User: The target is arsenate reductase from Chitinophagaceae.

Target sequence: MITIYGIKNCDTMQKALKWLDARGTEYVFHNYKESGIDKATITEWLKQLPLDKVVNLRSTTYKELTAEEKAGVTDKTKAIALMMKHNSLIKRPLWDFGNGKFYLGWNEKELSELI

Starting minibinder: SPRLRRIYKENAQYFTPSEARLIIETINRTEELEEQYKKGEAEASQIEFYVQVFYGLVETAIERYKKENQ

Advisor: All structures and binding changes here are computational predictions, unconfirmed by measurement.

User: Consider binder substitutions L to R at position 22, Q to M at 52 and V to L at 53. Do they raise, lower or preserve binding?

Advisor: They lower predicted binding. In the baseline, the best design so far, binder L22 rests against target A67 and E68, Q52 grazes target L57, and V53 meets target L57 and T74. The mutant cannot be placed reliably, so the responsible substitution is unclear.

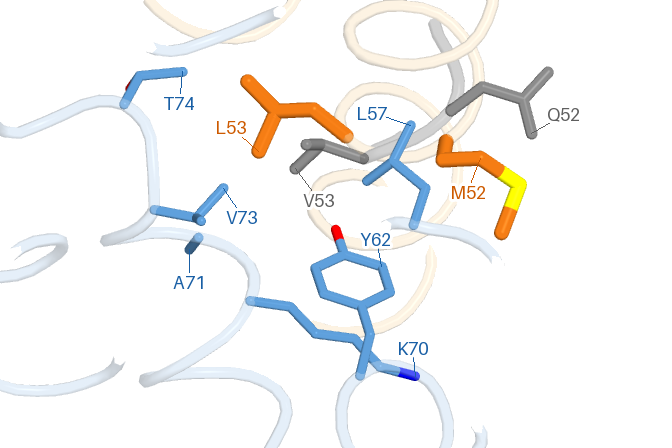
Binder V to L at 53 and Q to M at 52 near target L57 and T74, with old side chains gray, new ones orange and target residues blue. Throughout, dashed lines are the polar contacts of just the one model drawn; a bond that most other predictions lack is treated as absent in the text.

User: Do F to R at position 49, Y to K at 50 and T to W at 60 undermine the baseline?

Advisor: Yes, predicted binding falls sharply. Binder F49 normally nestles among target D52, V55, L57, V73 and T74, Y50 leans on target T74, and T60 touches target A67 and hydrogen-bonds to K70. The mutant's pose is uncertain, but a charge may suit F49's largely nonpolar site poorly.

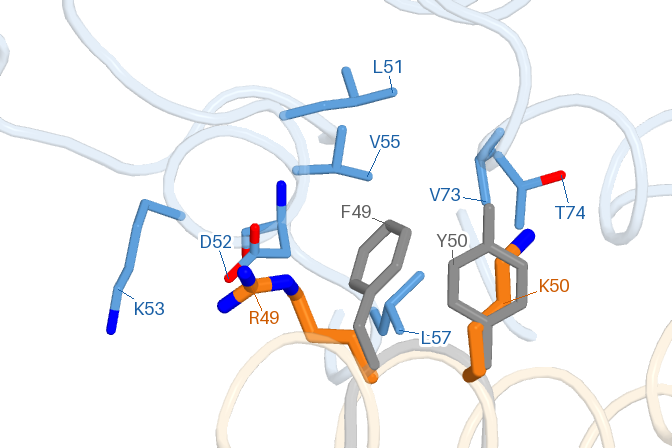
Binder F to R at 49 and Y to K at 50, overlaid on the baseline pose near target V55, L57 and T74.

User: Say what S to R at position 45, Y to L at 50 and V to F at 53 do to the interaction.

Advisor: They loosen it greatly in the prediction, leaving no trustworthy pose. Binder S45's hydrogen bond to target D52 and both side chains against target T74 are altered together, so none can be singled out.

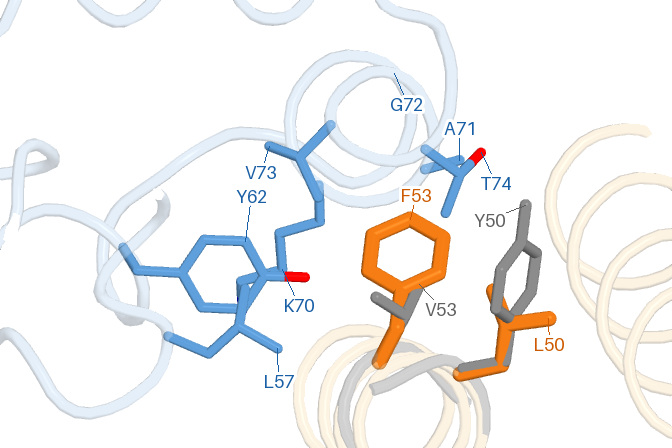
Binder V to F at 53 and Y to L at 50, overlaid on the baseline pose near target L57 and T74.

User: Do Q to Y at position 46, V to Y at 53 and T to Y at 60 cost us any binding?

Advisor: Yes, predicted binding drops. Binder Q46 only brushes target D52, whereas V53 and T60 sit against the target. Large rings might crowd those sites, though the mutant's placement is too uncertain to tell.

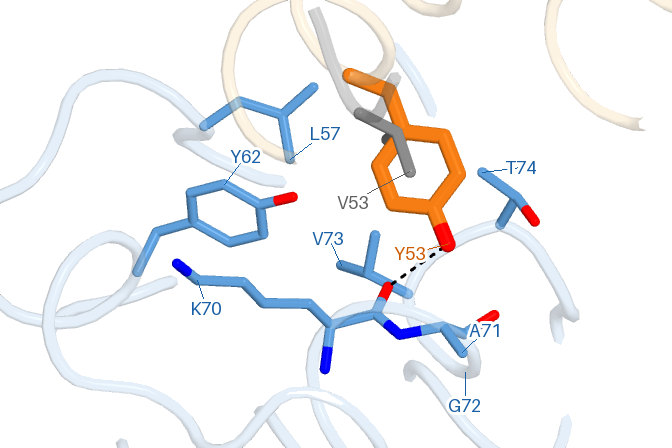
Binder V to Y at 53, near target L57, K70 and T74.

User: Is the mutant with S to Q at position 45 a poorer binder?

Advisor: No, it is predicted to be about equivalent. Binder S45's hydrogen bond to target D52 gives way to faint contact with target D52 and K53, suggesting the bond is dispensable. The baseline keeps S45.

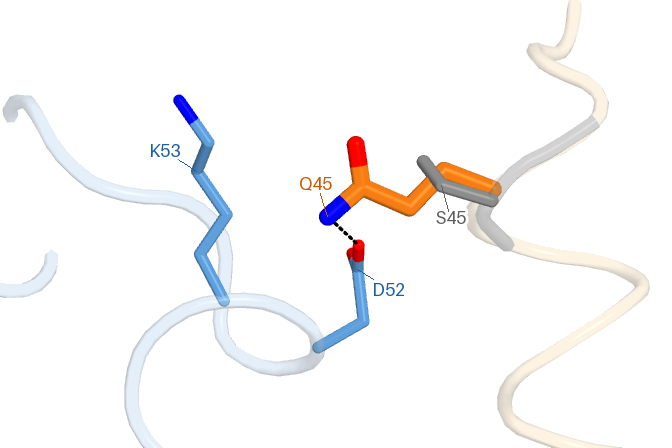
Binder S to Q at 45, beside target D52 and K53.

User: Does Y to Q at position 50 weaken binding?

Advisor: Yes, it is predicted to, and the pose becomes uncertain. Binder Y50 lies against target T74, and a flexible amide probably replaces that flat surface poorly.

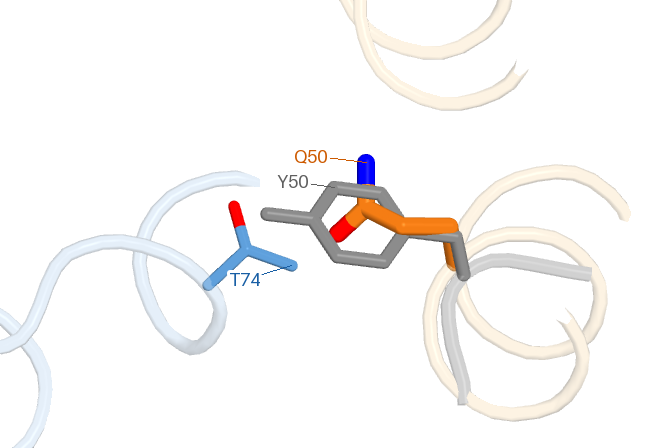
Binder Y to Q at 50, beside target T74.

User: Consider Q to A at position 46, F to V at 49 and L to H at 57. What happens to binding?

Advisor: Predicted binding falls steeply, with no dependable pose. Binder Q46 has little contact to lose, but F49 shrinks, and binder L57, which covers target A67 and A71, turns polar. Either could spoil nonpolar packing.

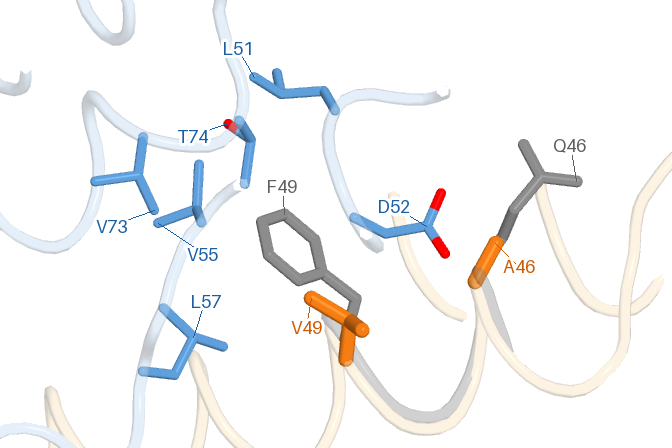
Binder F to V at 49 and Q to A at 46, overlaid on the baseline pose near target D52, V55 and L57.

User: Does V to E at position 53 undermine the baseline?

Advisor: Yes, severely, according to the prediction. Binder V53 fits against target L57 and T74. The mutant has no reliable placement, plausibly because burying a carboxylate there is costly.

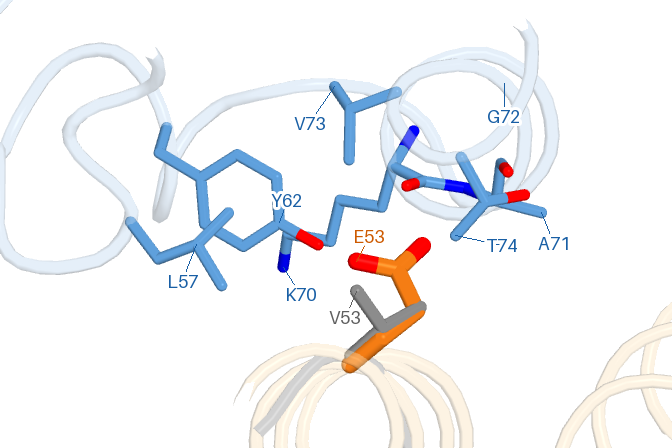
Binder V to E at 53, overlaid on the baseline pose near target L57 and T74.

User: What does G to A at position 56 do to the interaction?

Advisor: It tightens the predicted interaction greatly. Binder G56 only skims target K70, while A56 settles against target Y62, and binder Y50 gains a hydrogen bond to the backbone of target T74. The methyl probably fills a gap and may steady the binder's third helix. This mutant becomes the baseline.

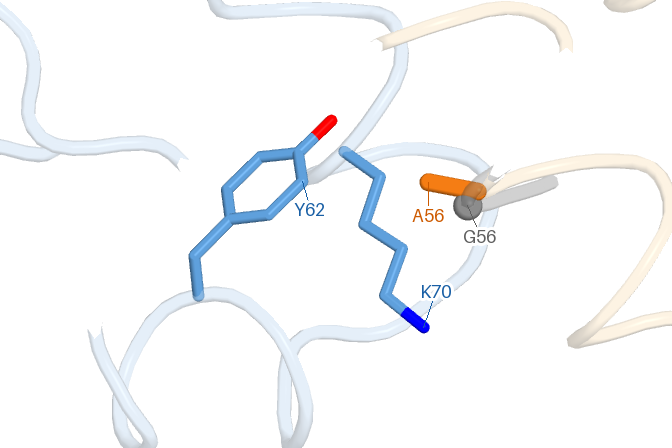
Binder G to A at 56, near target Y62 and K70.

User: Do I to L at position 24, Y to H at 50 and Q to N at 52 cost us anything?

Advisor: No, predicted binding improves. Binder H50 keeps a ring against target T74 but loses the backbone hydrogen bond. Binder N52 makes less contact with target L57 than Q52 does, and position 24 has no lasting target contact either way. These contacts don't explain the gain, and all three substitutions enter the baseline together.

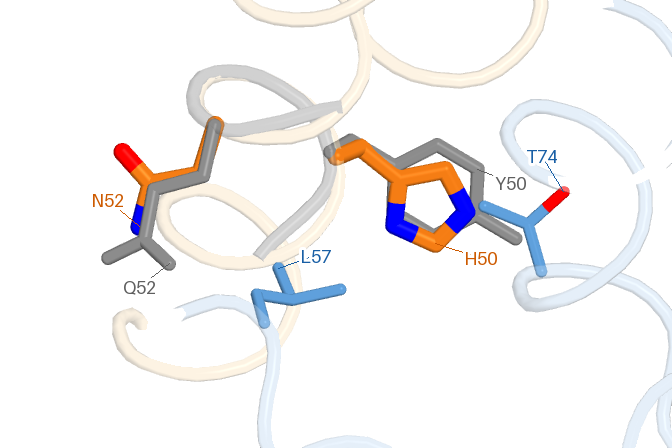
Binder Y to H at 50 and Q to N at 52, near target L57 and T74.

User: Is the mutant with Q to K at position 13 a poorer binder?

Advisor: Yes, it is predicted to be much poorer. Neither side chain, in the binder's first helix, steadily touches the target, so contacts offer no explanation.

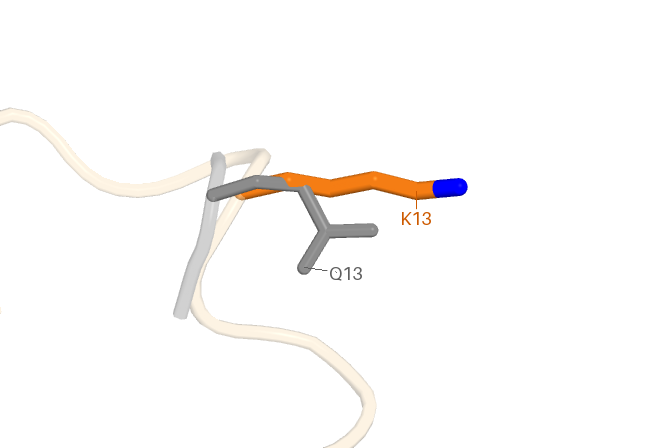
Binder Q to K at 13, with no target residue close enough to draw.

User: Does R to M at position 3 weaken binding?

Advisor: Yes, in the prediction. This first-helix position also lacks persistent target contact before and after, so any effect is presumably indirect.

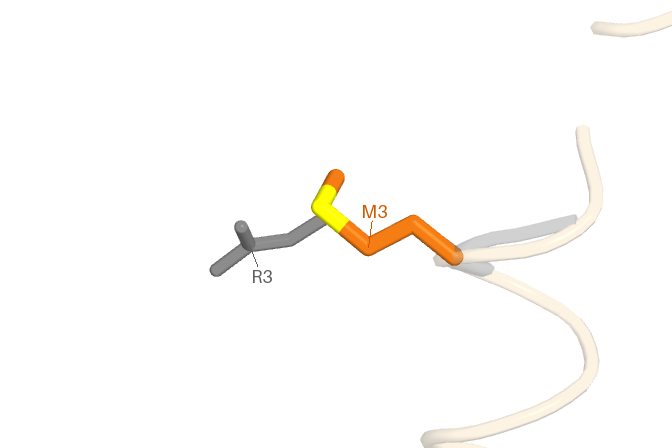
Binder R to M at 3, with no target residue nearby.

User: Consider H to D at position 50. Does binding rise, fall or hold?

Advisor: It is predicted to fall substantially. Binder D50 hardly reaches target T74, and binder R29's new contact with that residue apparently fails to compensate. Like the earlier glutamine, this suggests position 50 favors a ring.

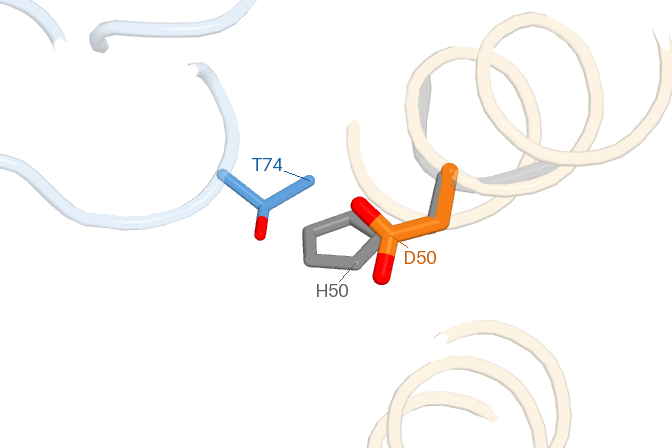
Binder H to D at 50, beside target T74.

User: Do R to K at position 21, Q to R at 46 and L to F at 57 undermine the baseline?

Advisor: Yes, the predicted loss is large. In the baseline, binder R21 forms a salt bridge with target E68, Q46 grazes target D52, and L57 covers target A67 and A71. Lysine's shorter reach or phenylalanine's bulk could matter, but the mutant's pose is unresolved.

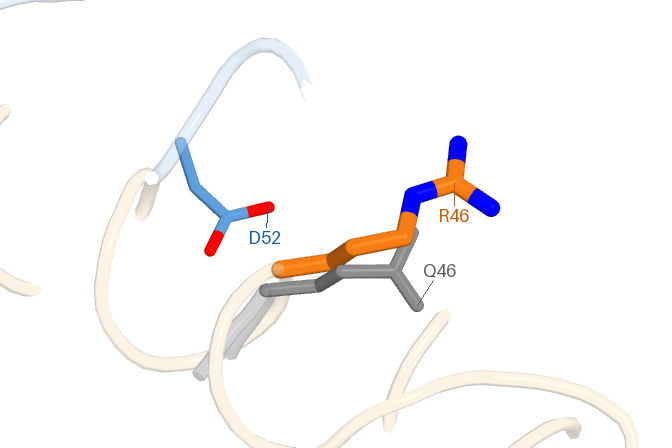
Binder Q to R at 46, overlaid on the baseline pose beside target D52.

User: Say what Q to E at position 46, A to F at 56 and T to E at 60 do to the interaction.

Advisor: They loosen it markedly in the prediction. Yet binder F56 reaches target K63 as well as Y62, and E60 turns the hydrogen bond with target K70 into a salt bridge. Binder E46 still just brushes target D52. Crowding at 56 or repulsion at 46 might outweigh the added contacts.

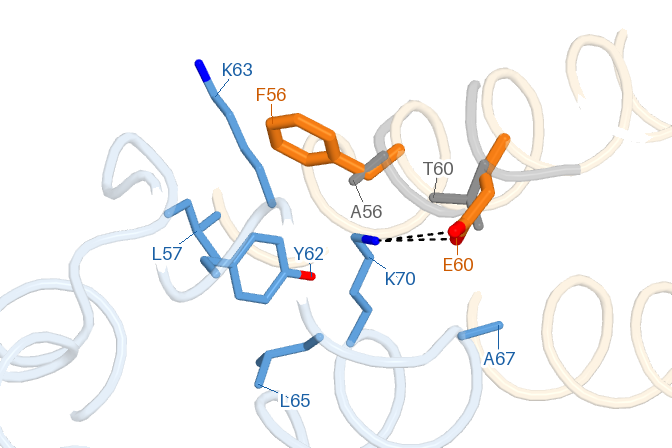
Binder A to F at 56 and T to E at 60, near target Y62, K63 and K70.

User: Do H to Y at position 50, V to K at 53 and A to N at 56 cost us binding?

Advisor: Yes, predicted binding drops heavily, and the pose is in doubt. Tyrosine serves at 50 in earlier baselines, so the likelier causes are polar replacements for binder V53, against target L57 and T74, and A56, against target Y62.

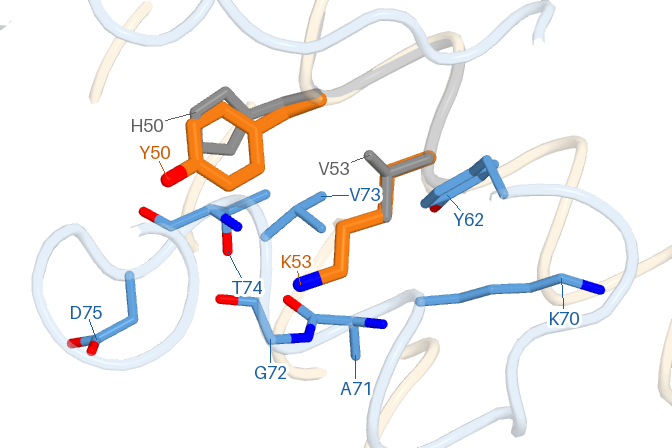
Binder V to K at 53 and H to Y at 50, overlaid on the baseline pose near target V73 and T74.

User: Is the mutant with F to L at position 49 a poorer binder?

Advisor: Yes, it is predicted to be poorer. Binder L49 keeps target D52 and T74 and picks up L51, but loses V55, L57 and V73. Binder V53 also leaves target L57, binder L22 leaves target A71, and binder E48 approaches the like-charged target D52. The larger ring seems to seat the whole interface.

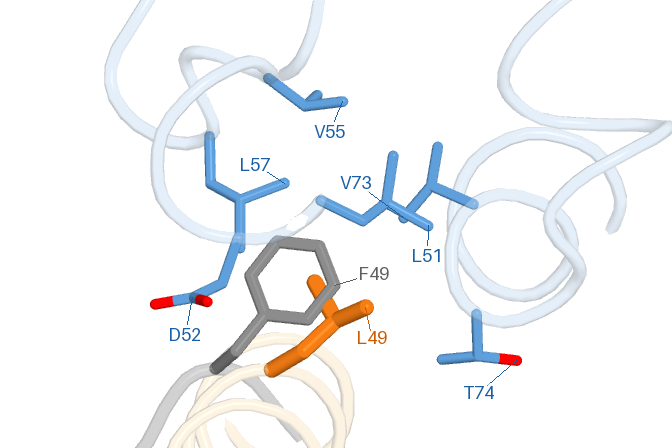
Binder F to L at 49, among target L51, D52, V55, L57, V73 and T74.

User: Which design is best overall?

Advisor: The baseline carrying G to A at position 56, I to L at 24, Y to H at 50 and Q to N at 52. It has a confidently modelled interface and far better predicted binding than the start.

Final sequence: SPRLRRIYKENAQYFTPSEARLILETINRTEELEEQYKKGEAEASQIEFHVNVFYALVETAIERYKKENQ

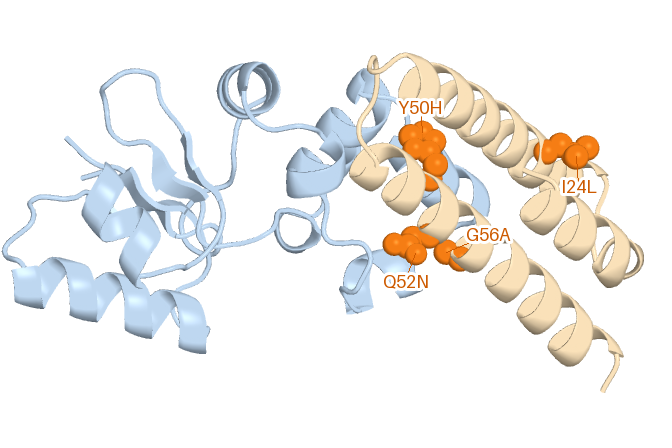
The final complex, with the target pale blue, the binder pale orange and substituted side chains as orange spheres.

User: What does this target want from a binder?

Advisor: The predictions favor a mostly nonpolar face on the binder's third helix: aromatic F49 against target V55, L57 and V73, compact V53 against target L57 and T74, small A56 against target Y62, and a histidine or tyrosine ring at 50 against target T74.

Binder L22 and L57 cover the target around A67 and A71, while R21 pairs with target E68 and T60 with target K70, though none is tested alone. Binder position 45 tolerates serine or glutamine.

The predictions disfavor negative charge at 50 or 53, a smaller side chain at 49 and, less certainly, bulky rings at 53 or 56. They also favor keeping binder R3 and Q13, although neither steadily touches the target.